# Mutations at the interface of a nanobody and a helix-turn-helix protein

Target, a helix-turn-helix domain-containing protein: MKTQTSQNERILRHLRTAGSITWVEASDSYGVRSLTRRIRDLRDLGHQIIAETKAHKVTGQRYVRYHLVESPAQRAAA

Starting nanobody (VHH): QVKLEESGGGLVQAGRSLRLSCAASEHFESYSIMGWFRQAPGKERESVAVISASGDSTSYADSVKGRFTISRDNAKKTLYLQMNSLKPEDTAVYYCAAYDISRRGWVSWGQGTQVTVSS

Predicted starting complex, target first:
């Protein structure tokens, strides 16, 4: 498919630039309401994305950070 | 620097199974994201499977989904790759690697273990 949703493209660009993303970052920066679905779409396209569950150091609230961990060759080509 | 050593490779008939192990030394307690890569002769190294520091999240190359399982035992500082239903195209040198989140890259690599699958 030549066309992806603009949300998928924005999330992937963020991952390539910053290395990772959270739900808050996706919402605040791109207005994305369902990061989990965007991550699933990107995984279906072959991107290696790993979820890390973390706890906020002050509040203890758990959240997920998604890391793009593609090989150096794949990262450079993209 | 984490030091990584792979083991468990060998020659095996197609359809059989192998289990690779990767022993990690210093700095394993940092709960690094880890992965298995492979490189066949004349091809570029490719990602096979990746696992989160906790082990709760995994990702696989399409060519190995349903056949390979990555796992880790943080108490033993060991990463595993269970390889079932092996095919000749799985023949490669397999590498264990550790990902550095702050450098955003795979920075530590083992020496590799050869897996050869005969028909």
């Amino acid at each position: 498919m030549k066309t992806q949703t603009s949300q998928n493209e924005r999330i992937l660009r963020h991952l390539r630039t910053a290395g990772s993303i959270t739900w808050v970052e996706a919402s605040d920066s791109y207005g994305v309401r369902s990061l989990t679905r965007r991550i699933r779409d990107l995984r279906d396209l072959g991107h290696q994305i790993i979820a890390e569950t973390k706890a906020h150091k002050v509040t203890g609230q758990r959240y997920v950070r998604y890391h793009l961990v593609e090989s150096p060759a794949q990262r450079a080509a993209a | 620097q984490v030091k990584l050593e792979e083991s468990g490779g060998g020659l095996v008939q197609a359809g059989r199974s192998l289990r690779l192990s990767c022993a990690a030394s210093e700095h394993f307690e940092s709960y690094s994201i880890m992965g298995w890569f492979r490189q066949a002769p004349g091809k570029e190294r490719e990602s096979v499977a990746v696992i989160s520091a906790s082990g709760d999240s995994t990702s696989y190359a399409d060519s190995v989904k349903g056949r390979f399982t990555i796992s880790r035992d943080n108490a033993k500082k060991t990463l595993y790759l269970q390889m079932n239903s092996l095919k000749p195209e799985d023949t490669a040198v397999y590498y264990c690697a550790a990902y550095d989140i702050s450098r955003r890259g795979w920075v530590s690599w083992g020496q590799g273990t050869q897996v050869t699958v005969s028909s």

The site centered on the target's strand residues Ile50, Ala51 and His67 and on Val69 in an adjoining loop. The binder's CDR2 lay along target Gln48 to Ala51, Ile33 of CDR1 packed on the central patch, and CDR3 reached from target His67 and Val69 to Thr17, Ala18 and Arg75. Numbering is sequential along each chain and follows no antibody scheme.

All structures and binding effects described here were computed, and none was measured experimentally. Each round mutated the best design so far, called the incumbent.

## The target's strands and central patch

Round 1 changed binder Ser57 to Asp in CDR2 and Ile101 to Thr in CDR3, and was predicted to strengthen binding. Asp57 kept the serine's packing on target Ile50 and Ala51 and its hydrogen bond to the Ala51 backbone, while adding a salt bridge to target Arg43. Thr101 still packed on target His67, and binder Ile33 gained contact with target Glu52. The charge pairing may have helped, although it was not tested alone. This design became the incumbent.

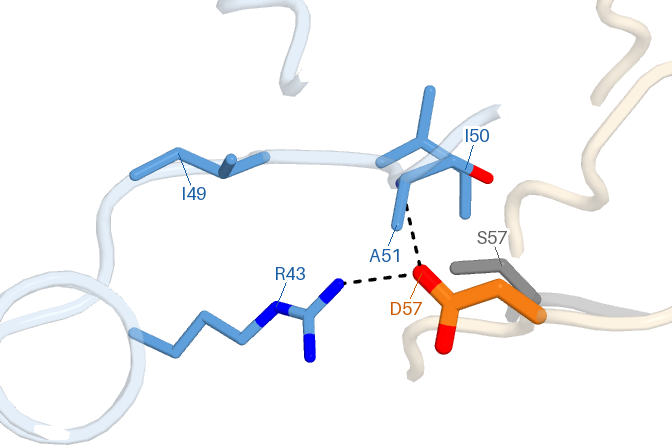
Binder Ser57 to Asp beside target Arg43, Ile50 and Ala51, with the old side chain gray, the new one orange and target residues blue. Here and below, any dashes link polar atoms that lie close in one sampled model; a bond that most other predictions lack is treated as absent in the text.

In round 2, binder Ile33 to Leu and Tyr99 to Trp gave far lower predicted affinity, and the complex could not be modelled reliably. Ile33 had packed on target Ile50, Glu52 and His67, while Tyr99 had packed on target Val69 and hydrogen-bonded to the Leu68 backbone. Leucine branches differently from isoleucine and tryptophan lacks tyrosine's hydroxyl, so either could have spoiled the fit.

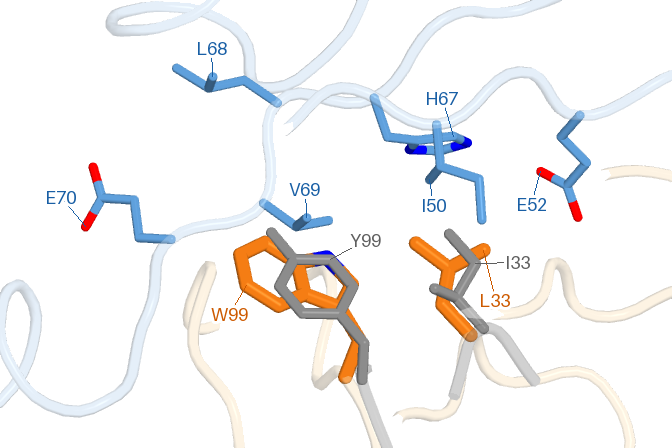
Binder Ile33 to Leu and Tyr99 to Trp near target Ile50, His67, Leu68 and Val69.

Round 3 combined binder Ile33 to Met, Asp57 to Tyr and Trp106 to Ser. It ranked far worse, with no dependable binding geometry. Tyrosine could not supply Asp57's charge opposite target Arg43, and serine was probably too small to replace Trp106 against target Val69. Methionine also put a more flexible chain on the central patch.

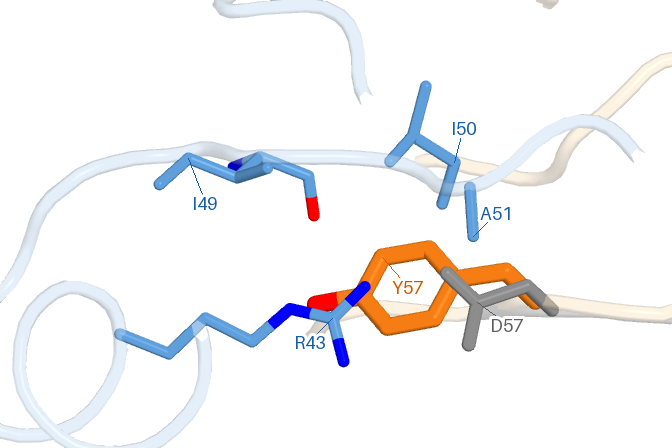
Binder Asp57 to Tyr, overlaid on the incumbent's pose, near target Arg43, Ile50 and Ala51.

Binder Ile33 to Leu and Asp57 to Glu, in round 4, were predicted to weaken binding greatly and left the nanobody's placement uncertain. Both preserved chemical class, but glutamate's extra length may have suited the space beside target Ala51 poorly. Leu33 was shared with round 2, which suggested, without proving, that shape mattered at that position.

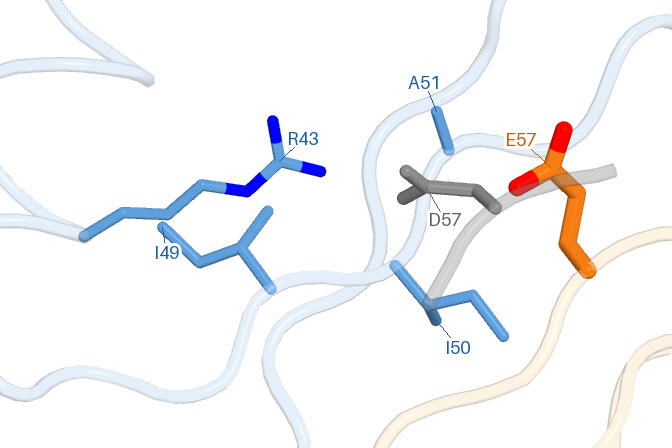
Binder Asp57 to Glu beside target Arg43, Ile50 and Ala51.

Round 5 changed binder Ser32 to Leu, Ser52 to Asn and Ala53 to Ser, and predicted affinity was higher. The old residues had made little or no contact. Asn52 now hydrogen-bonded to the backbone of target Ala51, and Ser53 bonded to target Glu52 through both backbone and side chain, whereas Leu32 only grazed Glu52. Better polar pairing along the strand was the likeliest explanation. All three mutations entered the incumbent.

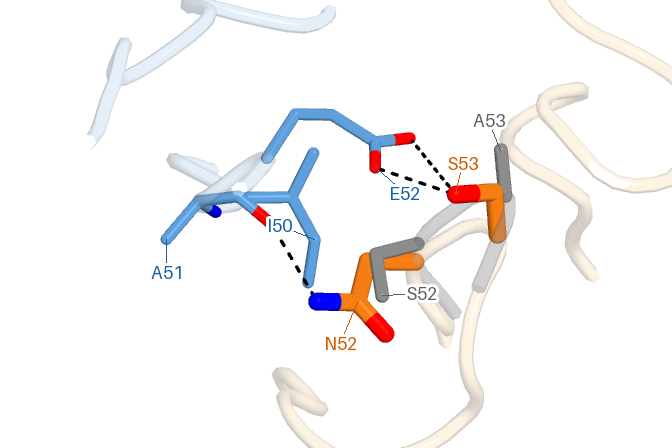
Binder Ser52 to Asn and Ala53 to Ser beside target Ile50, Ala51 and Glu52.

## The CDR3 and CDR2 contact surfaces

Round 6 introduced binder Asp57 to Val, Ser59 to His, Thr101 to His and Arg104 to Met. The variant was predicted to bind far worse and had no credible pose. Arg104 had hydrogen-bonded to the backbone of target Arg16 and Thr17, which methionine's side chain could not do. Valine removed the charge facing target Arg43, and the histidines added bulk beside target Gln48 and His67, so no single cause could be assigned.

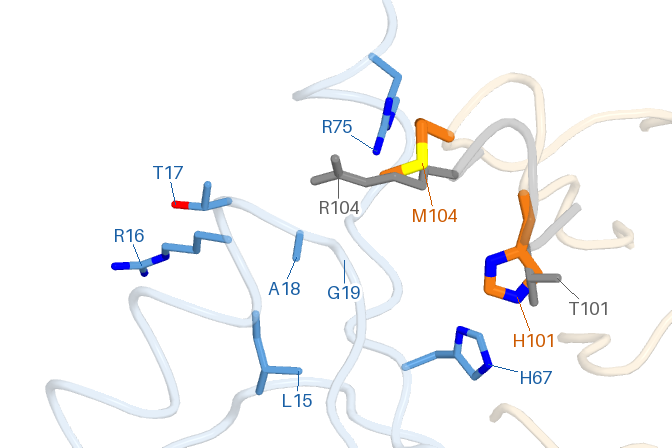
Binder Arg104 to Met and Thr101 to His, overlaid on the incumbent's pose, near target Arg16, Thr17, Ala18 and His67.

With binder Asn52 to Asp, Thr101 to Ser and Trp106 to Leu, round 7 ranked far worse, and its pose was unresolved. Aspartate lacks the amide donor with which Asn52 may have engaged the backbone of target Ala51. The smaller CDR3 residues also offered less surface to target His67 and Val69.

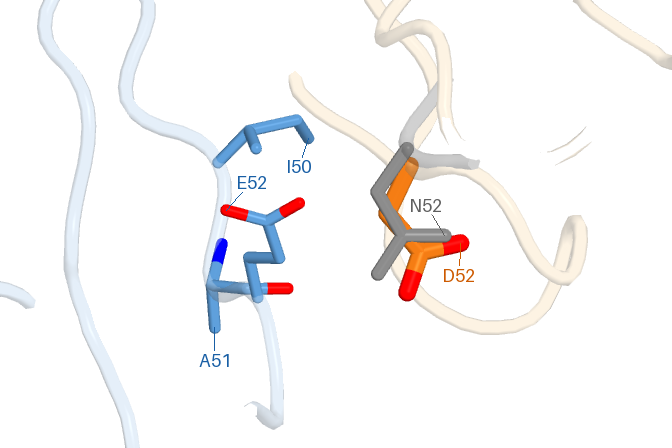
Binder Asn52 to Asp near target Ile50, Ala51 and Glu52.

Round 8 changed binder Ile33 to Gly, Asn52 to Ile and Arg104 to Asn. Predicted affinity was far lower, without a trustworthy complex to inspect. Glycine removed a central packing side chain, isoleucine offered no side-chain hydrogen bond to target Ala51, and asparagine probably lacked the reach to the target backbone at Arg16 and Thr17.

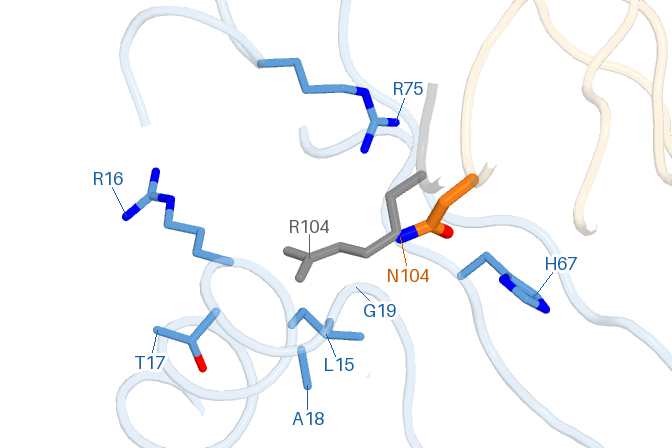
Binder Arg104 to Asn near target Arg16, Thr17, Ala18 and Arg75.

In round 9, binder Tyr99 to Leu and Thr101 back to Ile were predicted to weaken binding. Leu99 still packed on target Val69 but lost the hydrogen bond to the Leu68 backbone, while Ile101 packed on target His67 as threonine had. The missing bond was the more evident explanation, although the reversion may have contributed.

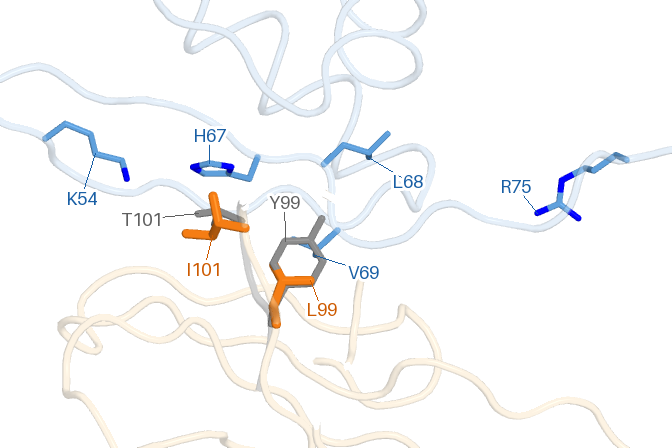
Binder Tyr99 to Leu and Thr101 to Ile near target His67, Leu68 and Val69.

Round 10 paired binder Tyr31 to Leu with Asn52 to Asp and ranked far worse. Position 31 lost its faint contact with target Glu52, and Asp52 only skimmed the strand, without the hydrogen bond to target Ala51. Binder Ile33's packing on Glu52 and Ser53's backbone bond to it also disappeared. A negative charge so near the target's glutamate may have loosened this whole segment.

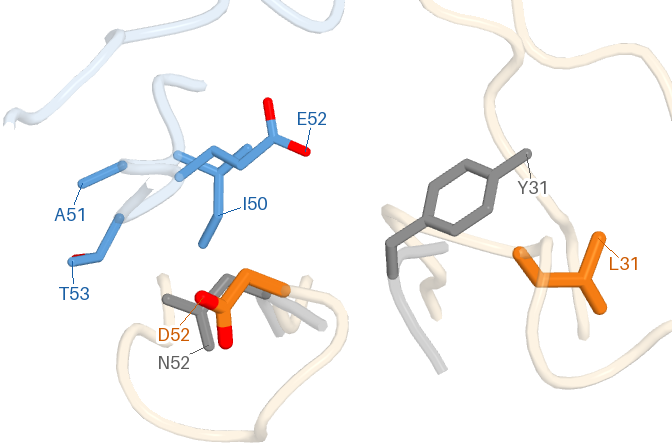
Binder Asn52 to Asp and Tyr31 to Leu near target Ala51, Glu52 and Thr53.

Binder Ile51 to Leu, Ser53 to Phe, Ser59 to Tyr and Tyr99 to Ser made up round 11, which was predicted to bind far worse and yielded no reliable pose. Large rings replaced the serines that had bonded to target Glu52 and Gln48, while Ser99 was probably too short to reach target Leu68. Ile51 had only brushed target Ile50.

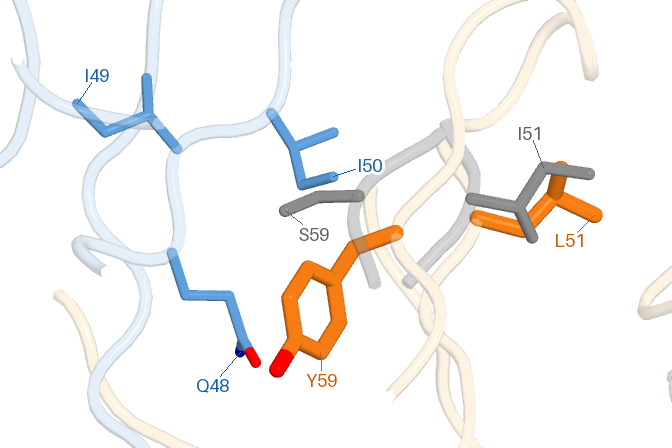
Binder Ser59 to Tyr and Ile51 to Leu near target Gln48, Ile49 and Ile50.

## Around target Arg43, Gln48 and Glu52

Round 12 changed binder Tyr31 to Trp and Asp57 to His, leaving predicted affinity about the same, and the incumbent was retained. Trp31 remained marginal to target Glu52. His57 lost the salt bridge but kept the packing and the hydrogen bond to target Ala51, while the backbone of binder Thr58 gained a bond to target Arg43. The salt bridge therefore appeared replaceable, perhaps because of this compensation.

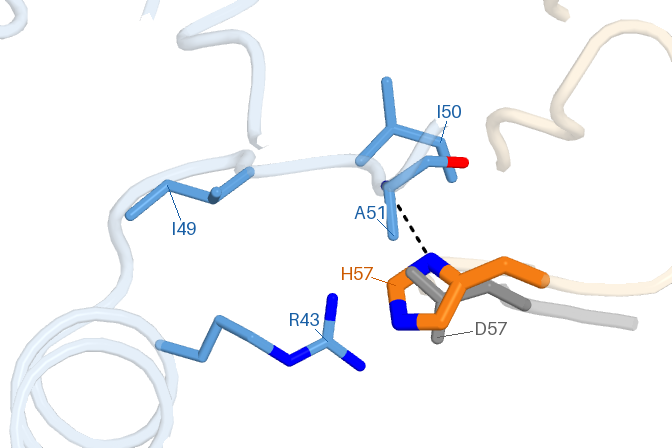
Binder Asp57 to His beside target Arg43, Ile50 and Ala51.

In round 13, binder Leu32 to Ile and Ile33 to Tyr were predicted to weaken binding sharply, with no convincing placement on the target. Leu32 had been peripheral, so suspicion fell mainly on fitting a tyrosine ring where Ile33 had met target Ile50, Glu52 and His67.

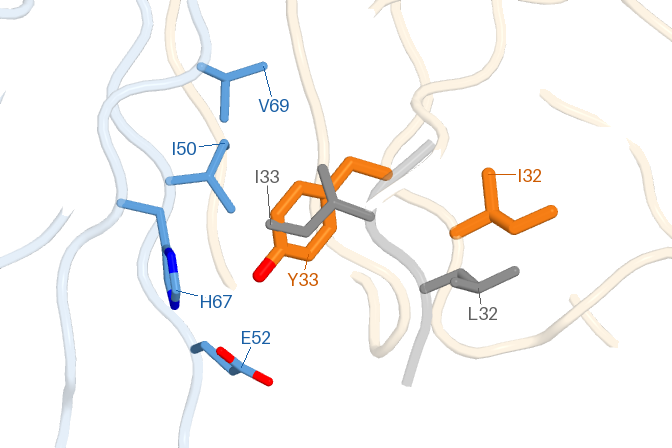
Binder Ile33 to Tyr and Leu32 to Ile near target Ile50, Glu52 and His67.

Round 14 combined binder Ile33 to Phe, Ser53 to Thr, Ser59 to Asp and Arg104 to Tyr. It ranked far worse, and the pose shifted. Phe33 kept the central packing and extended it to target Val69, but Thr53 lost the bonds to target Glu52. Asp59 traded the bond to target Gln48 for packing on Arg43, and Tyr104 merely grazed target Ala18 and Gly19. Broader packing apparently did not offset the lost hydrogen bonds.

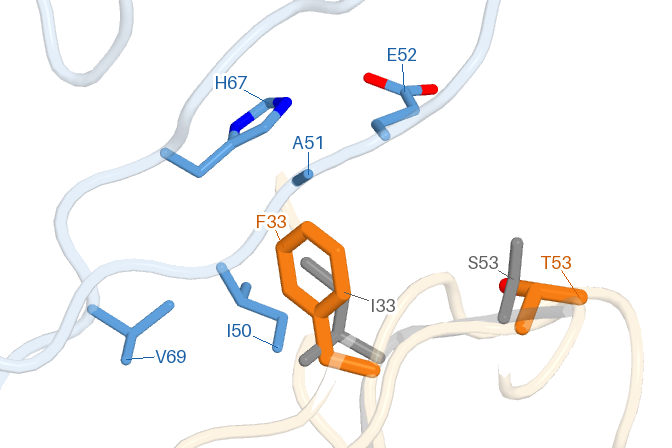
Binder Ile33 to Phe and Ser53 to Thr near target Ile50, Glu52, His67 and Val69.

Round 15 introduced binder Tyr31 to Asp, Asp56 to Ser, Ser59 to Thr and Gly105 to Arg, and was predicted to bind better. Thr59 gave up the hydrogen bond to target Gln48 for light contacts nearby. Asp31 and Arg105 only brushed target Glu52 and Arg75, respectively, and position 56 still made no steady contact. Binder Asn52 gained packing on target Ile50, and Arg104 exchanged its bond to the target backbone at Arg16 for one at Ala18. These contacts did not clearly explain the gain. All four mutations were carried forward.

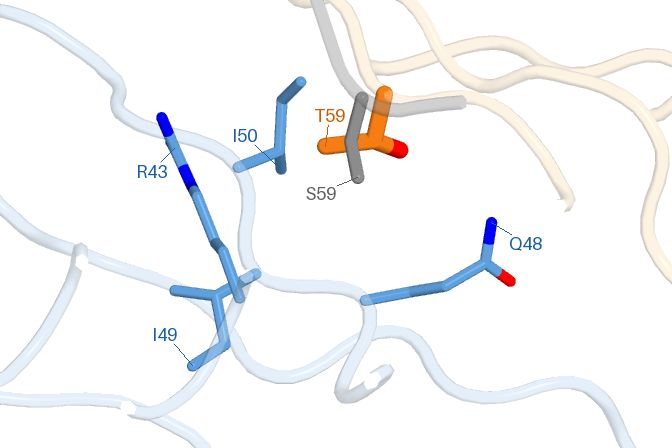
Binder Ser59 to Thr near target Arg43, Gln48, Ile49 and Ile50.

For round 16, binder Val50 to Ser, Ile51 to Met, Ser53 to Ala and Asp57 to Glu gave far lower predicted affinity. Ser50 lost most of valine's packing on target Ile50 and Val69, Met51 stayed marginal, and Ala53 lost the bonds to target Glu52. Glu57 kept the salt bridge but not the bond to target Ala51. Binder Ile33 and Asn52 also lost packing, and new contacts with target Gln48 and His67 evidently did not compensate.

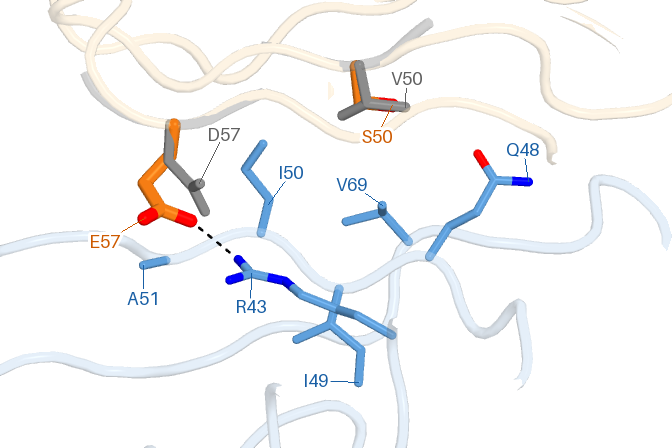
Binder Asp57 to Glu and Val50 to Ser near target Arg43, Ile50, Ala51 and Val69.

Round 17 changed binder Ile51 to Phe, Ser53 to Gly, Thr59 to Ile and Trp106 to Ser. The variant ranked far worse and could not be placed with confidence. It removed the hydroxyl facing target Glu52 and the ring covering target Val69, plausibly larger disturbances than those at the lightly engaged positions 51 and 59.

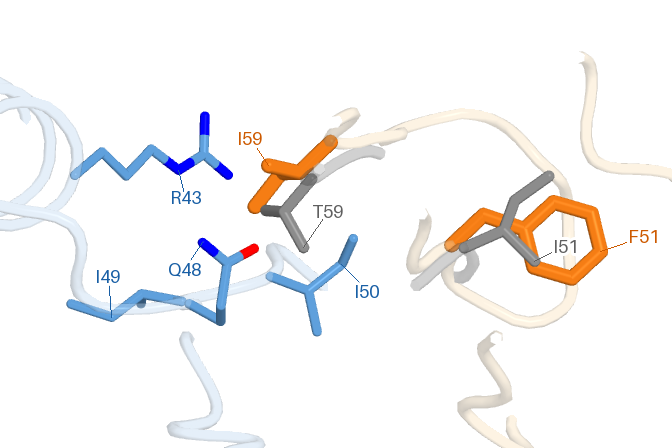
Binder Thr59 to Ile and Ile51 to Phe near target Arg43, Gln48 and Ile50.

## CDR1 and CDR3 positions

In round 18, binder Glu29 to Asp and Arg103 to Val left predicted binding essentially unchanged, and neither was kept. Neither position made steady contact with the target before or after, which probably explained the tolerance.

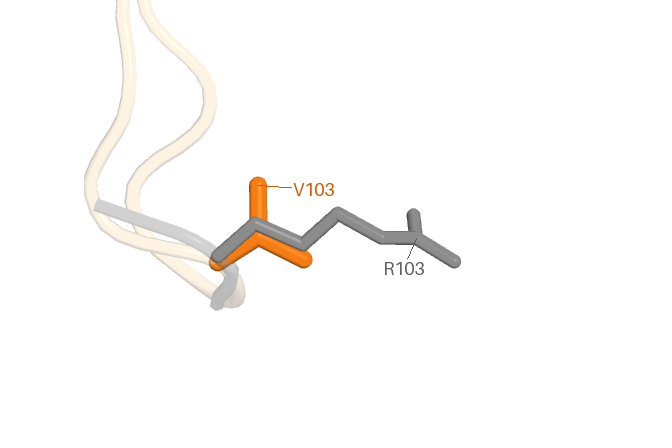
Binder Arg103 to Val, with no target residue close enough to be drawn.

Round 19 paired binder Asp31 to Met with Tyr99 to Val and was predicted to bind far worse. Met31 lost a faint contact with target Glu52. Val99 lost both the hydrogen bond to target Leu68 and the packing on Val69, and binder Arg104 lost its bond to target Thr17. Valine was probably too short to retain even the packing that leucine had kept in round 9.

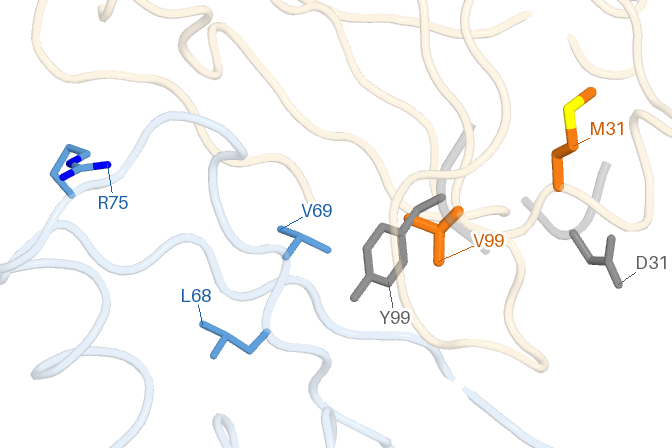
Binder Tyr99 to Val and Asp31 to Met, with target Leu68, Val69 and Arg75.

## The resulting interface

The best design was the round 15 incumbent: QVKLEESGGGLVQAGRSLRLSCAASEHFESDLIMGWFRQAPGKERESVAVINSSGSDTTYADSVKGRFTISRDNAKKTLYLQMNSLKPEDTAVYYCAAYDTSRRRWVSWGQGTQVTVSS

It carried Asp31, Leu32, Asn52, Ser53, Ser56, Asp57, Thr59, Thr101 and Arg105 from rounds 1, 5 and 15. It ranked far better than the starting nanobody, although its predicted interface was only moderately confident.

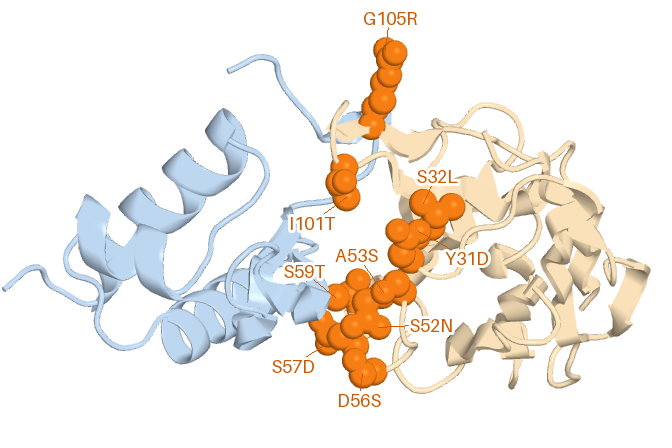
The final complex, with the target pale blue, the binder pale orange and side chains that differ from the start as orange spheres.

Because mutations always came in groups, preferences at individual positions remained inferences. The predictions favored a hydrophobic center, with binder Ile33 and Val50 on target Ile50, and Tyr99 and Trp106 on target Val69. Every variant that replaced Ile33 ranked far worse, whether the new residue was smaller, similar or larger. Tyr99 appeared to need both its ring and its reach to the target's Leu68 backbone, while Thr101 sufficed against target His67.

Around this center, the predictions favored well-placed hydrogen bonds: binder Asn52 and Asp57 to the backbone of target Ala51, Ser53 to target Glu52, and the long Arg104 to the backbone of target Thr17 and Ala18. At position 57, the bond to Ala51 tracked the outcomes more closely than the salt bridge to Arg43 did. They disfavored variants with an acid at binder position 52, anything but serine at 53 once its bonds had formed, smaller residues at 50 or 106, or a replacement for Arg104.